Designing an antibody against an ASCH domain-containing protein

The target, an ASCH domain-containing protein from Lactobacillaceae: MDVDTFWQDFKSRHPEIKTNHHDTYAMGSTDENATILAHLIAAGTKTATTSALDLYTADEPLPFVGEYNVILDGHDQPICVTQTKVVETIPFNQVSAEHAYHEGEDDRTLASWRREHRAFFQAAYRQEGRIFTEDIPCYCEVFVRVD

The starting antibody Fv, with heavy (H:) and light (L:) chains each numbered sequentially: VH: EVQLQQSGPELVQPGASVKISCKTSGYNSPFPAIHWVKQSHGKSLEWIGGIYHGLDTTSYKQSFKDKATLTVDKSSSTAYMELNSLTSEDSAVYYCATNGLAYWGQGTLVTVSA VL: DILLTQSPAILSVSPGERVSFSCRASQSIDDYLHWFQQRINGSPRLLIEYADELASGIPSRFSGSGSGTDFTLTINSVESEDIADYYCQQLYSYPLTFGSGTKLEIK

Co-folded model of the target and the binder:
């Protein structure tokens, strides 16, 4: 099912939703990861995500509260619809254990979350010629599945 | 191979401004992030700030916010640092660096003398 | 700002000797410490990343150790080409800061 058909079908079951706006994306760095993360979101295990503010480009949309999101798997198939409930800018070293738990990954601990995200952000920053530090600003987003 | 080529030495008078260039080549990104570092003669290195491709942002050490202005010309892959209101305290070698601080330019000597 | 204190200011050793450089941070910076070499009239050269990871193209006689606040750079057998100033630099938080340096001299 294409994204537009999936979105219109969702809206047909939710007539209270008047906006036609939604974001559409797959999470993760690989097709396999994107599929795993999409299913974690659909199952309600993953209700949060973290991105680095510095890595957004000028033409990338920023997240906002109330935004609807069509979540794709690794084959660009729509899996579910979420709605963003919280967007906060938090330094990496101040991300809470509660946020790490709601990211739903691995053993859901802060220690595991920090290890994996340090590795990920260090590589991403280096690729851009930037320097990752423990106080880089992160967008910490909380969302709920609504479909 | 990543290379950073800086403009040549500058001899300037107090109160003047100077603009130093840093041209990058051999980097996979068309404009990588560029950091600037000051080294006064016989002294340690001091990070001035960085200019970053995403969101066209800059970051400065507080002590340099009113001294240095970082800009970039993406079409020529050249970063610039302008130092204003020069005093003898600004006499130093200035470096640009990229890929974190793994690749450095050759340095630009700025001498401020009456 | 995170202060990095390097000691001693000057190390004077004979060729082939083992030498160690000390860097102490004013707060814990985990392993977020790099080491640089700067030869006379040269640009800084990255030696060690994240306390103990040898940078690309750096000879294996260089090594780093430590975490938290106390860090050590070691050259296990000094060569004449190692005559230089050595700086530590933290990347735990902005602003990035450098130590005052240690000068290595060969007797």
């Amino acid at each position: 099912m294409d994204v537009d058909t999936f979105w219109q079908d969702f809206k047909s079951r939710h007539p209270e939703i008047k906006t036609n706006h939604h974001d559409t994306y797959a999470m993760g760095s690989t097709d396999e990861n994107a599929t795993i993360l999409a299913h974690l979101i659909a199952a309600g295990t993953k209700t949060a995500t973290t991105s680095a503010l510095d890595l957004y480009t000028a033409d990338e949309p920023l997240p906002f509260v109330g935004e609807y999101n069509v979540i794709l798997d690794g084959h660009d198939q729509p899996i579910c619809v979420t709605q963003t409930k919280v967007v906060e800018t938090i330094p990496f070293n101040q991300v809470s254990a509660e946020h790490a738990y709601h990211e739903g990954e691995d053993d859901r601990t802060l220690a595991s979350w920090r290890r994996e995200h340090r590795a990920f952000f260090q590589a991403a920053y280096r690729q851009e010629g930037r320097i990752f530090t423990e106080d880089i600003p992160c967008y910490c987003e909380v969302f709920v599945r609504v479909d | 191979e990543v290379q950073l080529q800086q403009s040549g030495p500058e001899l300037v008078q107090p109160g003047a401004s100077v603009k130093i260039s840093c041209k990058t080549s051999g980097y996979n990104s068309p404009f990588p992030a560029i950091h600037w570092v000051k080294q006064s003669h016989g002294k340690s290195l001091e990070w001035i700030g960085g200019i970053y491709h995403g969101l066209d942002t800059t970051s400065y050490k507080q002590s340099f916010k009113d001294k240095a202005t970082l800009t970039v010309d993406k079409s020529s892959s050249t970063a610039y640092m302008e130092l204003n209101s020069l005093t003898s305290e600004d006499s130093a070698v200035y470096y640009c660096a990229t890929n974190g601080l793994a690749y450095w330019g050759q340095g630009t000597l700025v001498t401020v003398s009456a | 700002d995170i202060l990095l204190t390097q000691s001693p200011a000057i190390l004077s050793v004979s060729p082939g000797e083992r030498v160690s450089f000390s860097c102490r941070a004013s707060q814990s910076i985990d392993d977020y410490l790099h080491w640089f070499q700067q030869r006379i009239n040269g640009s800084p050269r990255l030696l060690i990343e994240y306390a103990d990871e040898l940078a690309s193209g750096i000879p294996s006689r260089f090594s780093g150790s430590g975490s938290g606040t106390d860090f050590t750079l070691t050259i296990n057998s000094v060569e004449s080409e190692d005559i230089a100033d050595y700086y530590c630099q933290q990347l735990y938080s902005y602003p990035l800061t450098f130590g005052s340096g240690t000068k290595l001299e060969i007797k």

Nothing was measured in a lab, so every structure and outcome below is a computed prediction.

The first mutant, L:Y32M, ranked far worse than the starting design. In CDR-L1, the tyrosine had packed against the target's F132 and E134 and hydrogen-bonded to E134 (residues without a prefix are always the target's). Methionine has neither a flat ring nor a hydroxyl, which may be why the mutant could not be placed on the target with confidence.

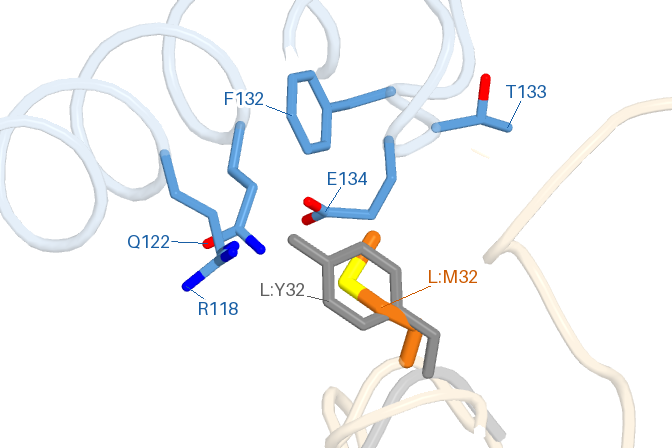
L:Y32M near R118, Q122, F132, T133 and E134, with the old side chain in gray, the new one in orange and target residues in blue. Each close-up shows one of several predicted models, with close polar atoms joined by dashes; a bond that most other predictions lack is treated as absent in the text.

With L:L91S, predicted affinity rose. This CDR-L3 leucine had packed against I131, whereas serine only brushed the loop from I131 to E134. Elsewhere, H:Y27 lost its hydrogen bond to the R126 backbone. The contacts do not explain the gain, though a smaller side chain may have given the target loop room to settle. This became the best design so far.

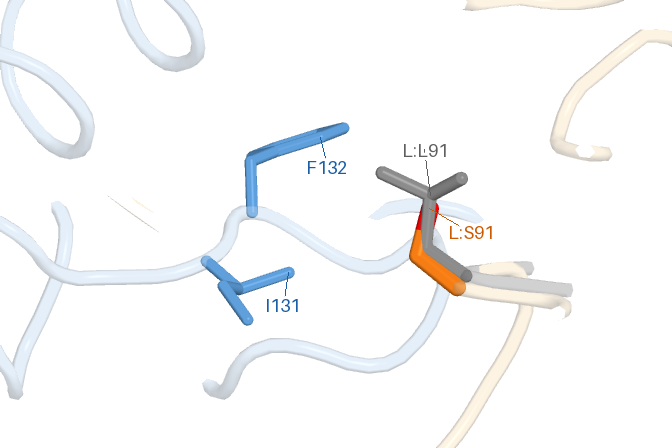
L:L91S beside I131 and F132.

H:P32V, made on that new background, ranked far worse. The CDR-H1 proline had only grazed E128, yet valine left the complex without a reliable pose. Proline restricts the backbone, so its value probably lay in shaping the antibody loop.

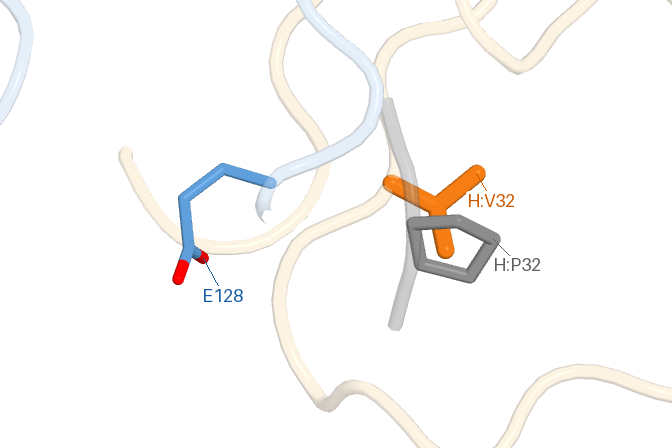
H:P32V next to E128.

Predicted affinity fell steeply with L:Y32V. As with methionine, no trustworthy pose emerged to replace the tyrosine's contacts with F132 and E134. The results for both a long and a short hydrophobic residue suggest that this spot needs the ring, the hydroxyl or both.

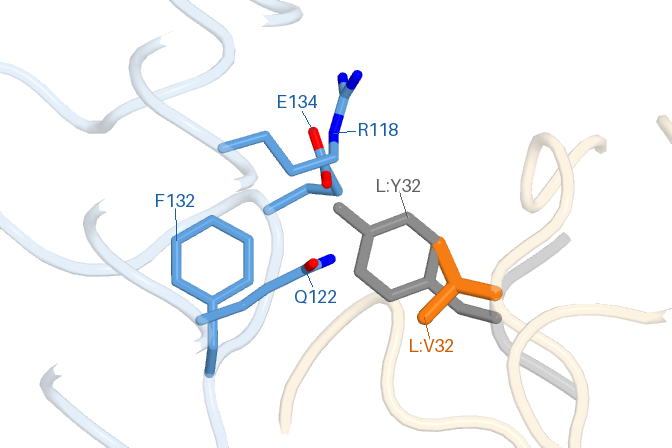
L:Y32V with R118, Q122, F132 and E134.

L:Y94I left the ranking about where it was. The CDR-L3 tyrosine had packed on T133 and hydrogen-bonded to the I131 backbone. Isoleucine kept the packing and gave up the bond, while H:Y27 regained its bond to the R126 backbone. The tyrosine appeared dispensable, but the substitution was not kept.

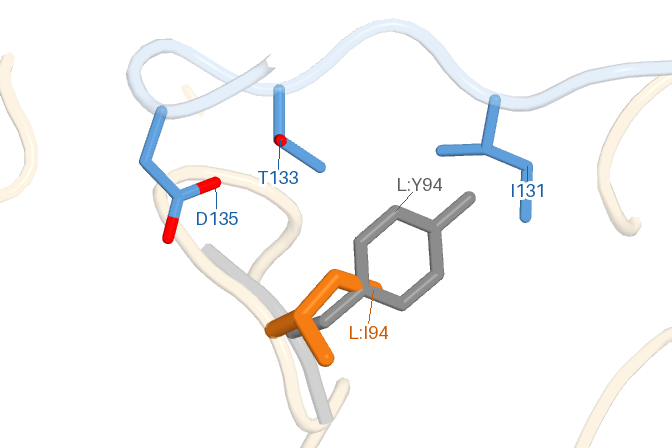
L:Y94I alongside I131, T133 and D135.

The modelled interface improved with L:Y94T. In place of the tyrosine's contacts with I131 and T133, threonine hydrogen-bonded to D135, through both its backbone and its side chain. Threonine is branched like isoleucine but carries a hydroxyl, so a short polar group within reach of the aspartate likely made the difference. The best design so far now carried L:L91S + L:Y94T.

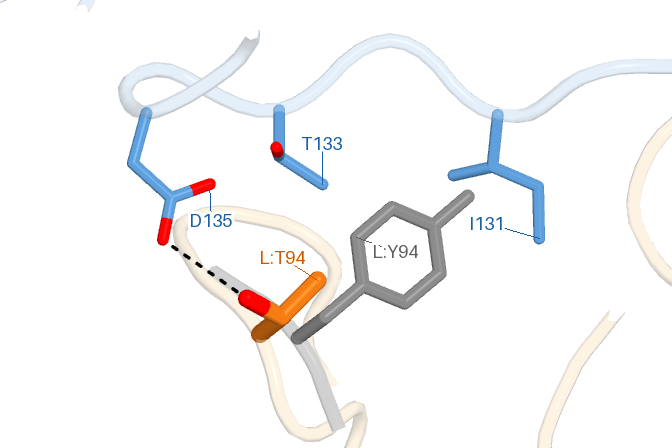
L:Y94T with I131, T133 and D135.

L:S91Q sent predicted affinity sharply down. Serine had scarcely touched I131, F132 and T133, while glutamine packed against I131 and F132 and hydrogen-bonded to the F132 backbone. The extra contact did not help. Serine had now outranked both leucine and glutamine, consistent with a position that has little room to spare.

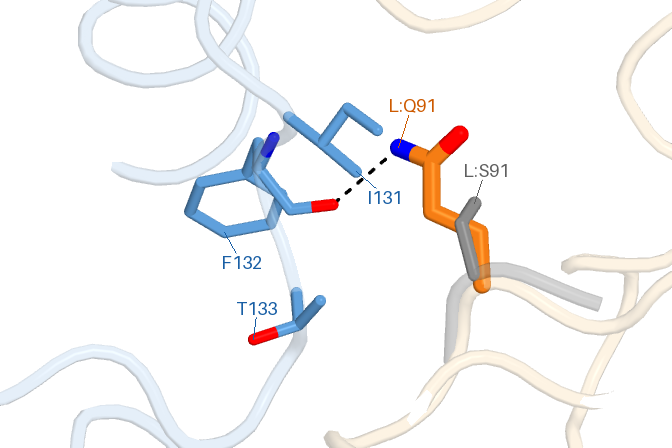
L:S91Q against I131, F132 and T133.

H:N99Y ranked worse than the best design so far. The CDR-H3 asparagine had lain in light contact with R126 and G129, and tyrosine merely grazed G129. Such faint contacts say little about the cause, but the ring may have been awkward to accommodate in this short antibody loop.

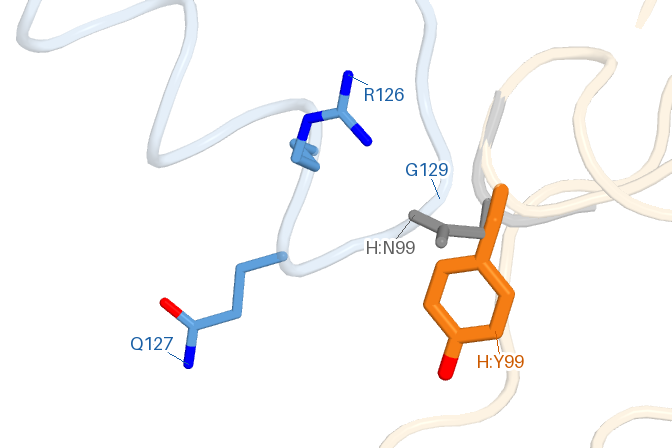
H:N99Y near R126, Q127 and G129.

H:T57S made no real difference to predicted affinity. This CDR-H2 threonine had no consistent contact with the target, and serine only just reached R130. Removing a methyl group at the edge of the interface seemed to matter little, and threonine stayed.

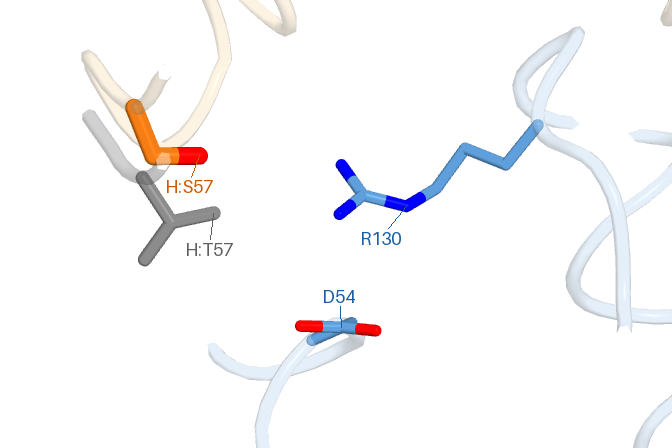
H:T57S with the target's D54 and R130.

With H:H53W, the modelled interface deteriorated. The histidine, also in CDR-H2, had brushed R130, and the larger tryptophan found no steady partner at all. Losing so light a contact hardly accounts for the result, so an effect on the loop's shape is possible.

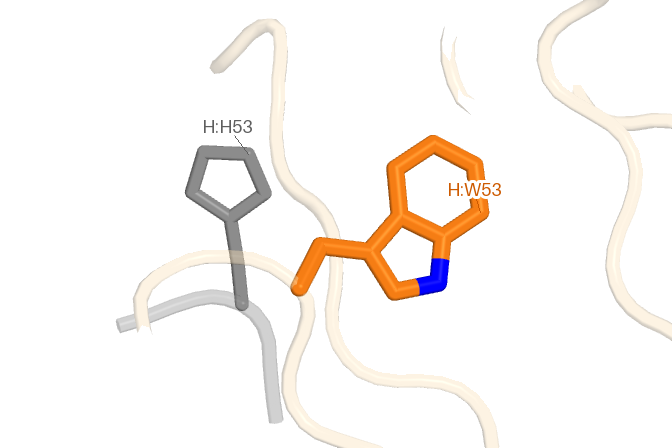
H:H53W, with no target residue close enough to be drawn.

L:E49R ranked far worse. The framework glutamate had formed a salt bridge with R126, and reversing its charge left no dependable pose. A bulky positive side chain facing the target's arginine would be expected to repel it, a likely reason for the drop.

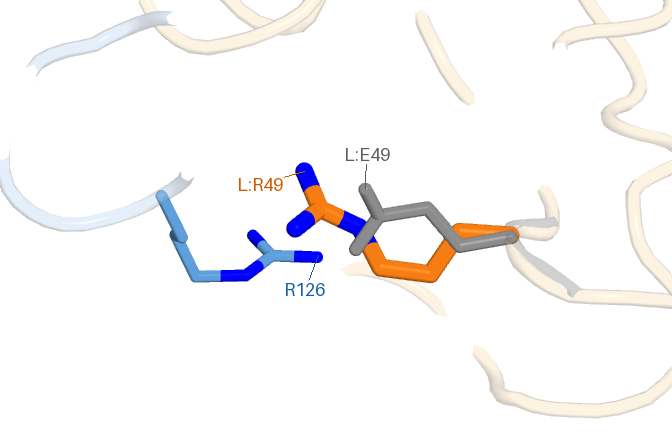
L:E49R laid onto the earlier design's pose, near R126.

A large fall in predicted affinity followed H:G100A. The CDR-H3 glycine had made a backbone-to-backbone hydrogen bond with G129, while alanine lost it and only skimmed G129, R130 and I131. Where backbones approach this closely, even a methyl group may get in the way, or the loop may need a conformation that glycine adopts more easily.

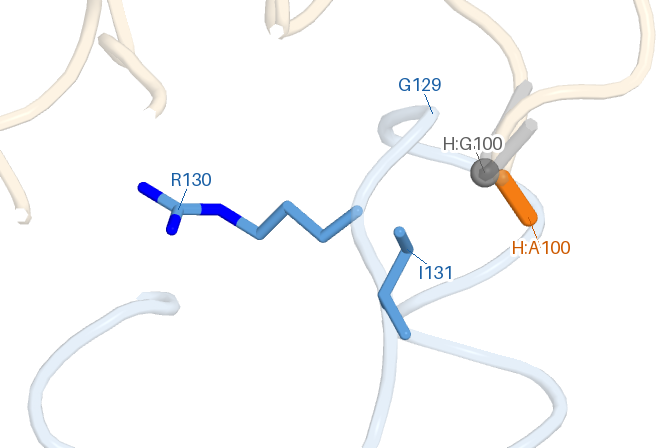
H:G100A beside G129, R130 and I131.

H:A33G raised predicted affinity. The CDR-H1 alanine had packed on G129 and R130 and shared a backbone hydrogen bond with E128, whereas glycine made only faint contact with E128 and G129. The surrounding contacts shifted too. H:Y52 gained packing on G129, and H:L55 moved from Y56 to the target's L55 and formed a backbone-to-backbone hydrogen bond with A58. Meanwhile, the H:G100 bond to G129 and the L:E49 salt bridge were lost. Removing the methyl group may have let the target reseat against CDR-H2, a trade that came out ahead. The substitution joined the best design so far.

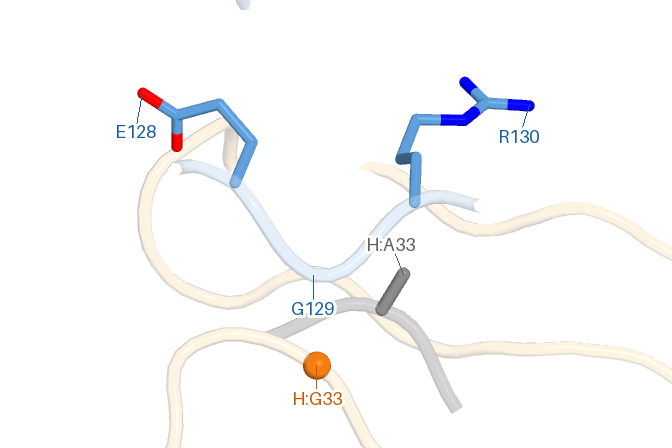
H:A33G with E128, G129 and R130.

H:N99Y, tried again with H:A33G in place, ranked far worse. Asparagine had only brushed R126, and tyrosine lightly touched R126 and G129. The contacts again offered no clear explanation, but the ring had now been disfavored in both backgrounds.

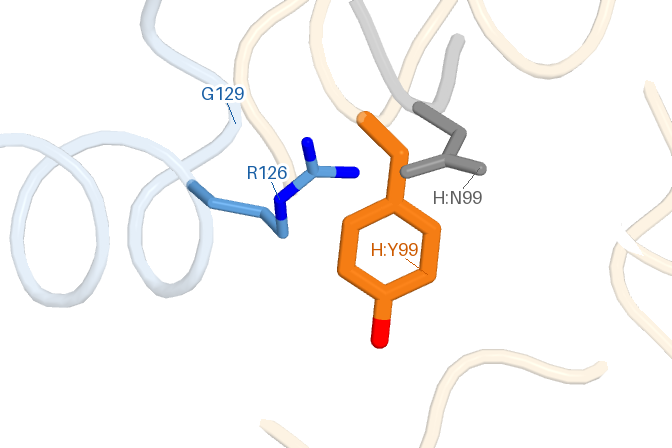
H:N99Y in the H:A33G background, near R126 and G129.

The modelled interface deteriorated badly with H:Y52H. The CDR-H2 tyrosine had packed against G129 and R130, and histidine gave no confident placement. A broad aromatic face suits an exposed glycine backbone and an arginine side chain, and the smaller, more polar ring presumably covered them less well.

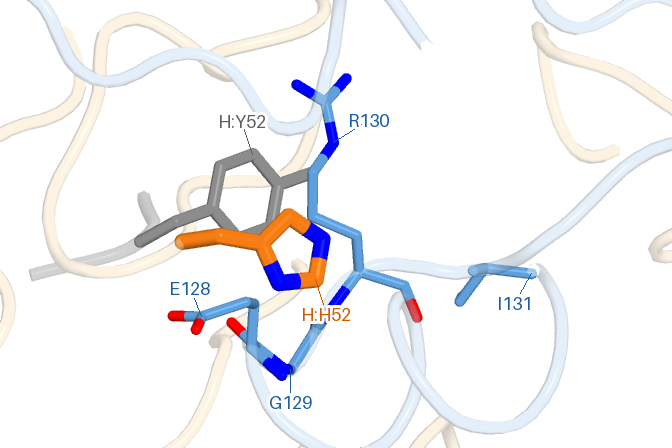
H:Y52H laid onto the earlier design's pose, with E128, G129, R130 and I131.

For L:Y92V, predicted affinity dropped a long way. The CDR-L3 tyrosine had packed on E134 and formed a backbone-to-backbone hydrogen bond with it, and the valine mutant had no reliable pose. Valine can in principle make the same backbone bond, so lost ring packing or a change in loop shape seems the likelier cause.

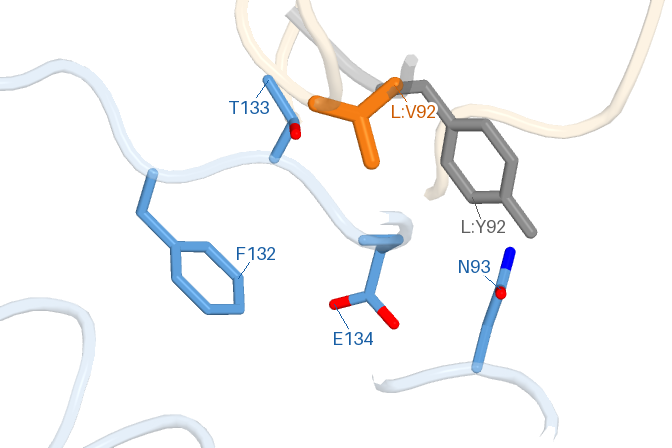
L:Y92V laid onto the earlier design's pose, with the target's N93, F132, T133 and E134.

The best design overall was L:L91S + L:Y94T + H:A33G, which ranked far better than the start and had a confidently predicted interface.

Its sequence: VH: EVQLQQSGPELVQPGASVKISCKTSGYNSPFPGIHWVKQSHGKSLEWIGGIYHGLDTTSYKQSFKDKATLTVDKSSSTAYMELNSLTSEDSAVYYCATNGLAYWGQGTLVTVSA VL: DILLTQSPAILSVSPGERVSFSCRASQSIDDYLHWFQQRINGSPRLLIEYADELASGIPSRFSGSGSGTDFTLTINSVESEDIADYYCQQSYSTPLTFGSGTKLEIK

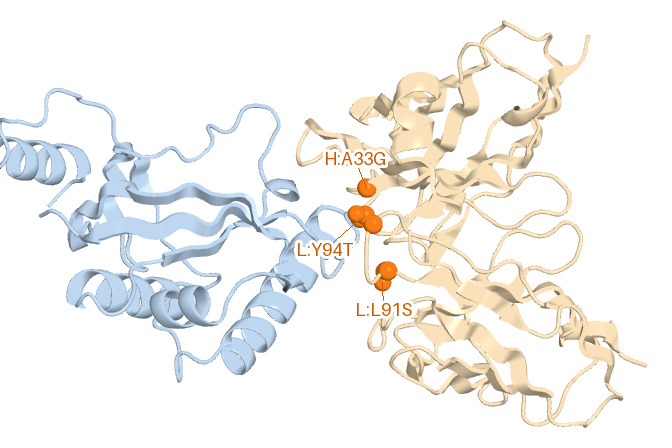
The whole final complex, with the target in pale blue, the antibody in pale orange and the side chains that differ from the start as orange spheres.

For this target, the predictions favor a binder that closely follows the stretch from E128 to D135. In the final model, H:P32 packed on E128 and G129, H:Y52 covered G129 and R130, and H:H35 hydrogen-bonded to the G129 backbone. H:H35 and L:L96 packed against I131, while H:L55 and H:T57 engaged a second patch around the target's L55, T57 and A58. L:Y32 and L:Y92 both packed on E134, with L:Y32 also hydrogen-bonding to it and to Q122, and L:S93 and L:T94 hydrogen-bonded to D135. Of these positions, H:H35, H:L55, L:S93 and L:L96 were never varied, so their roles rest on modelled contacts alone.

The preferred side chains were tyrosines at L:32, L:92 and H:52, proline at H:32, a short hydroxyl-bearing residue at L:94, and very small residues close to the target loop: serine at L:91 and glycine at H:33 and H:100. The predictions argue against shrinking those tyrosines, adding bulk at L:91, H:53, H:99 or H:100, and placing a positive charge opposite R126. Each substitution that was kept made a side chain smaller, which suggests that leaving room for the target loop matters as much as adding contacts to it.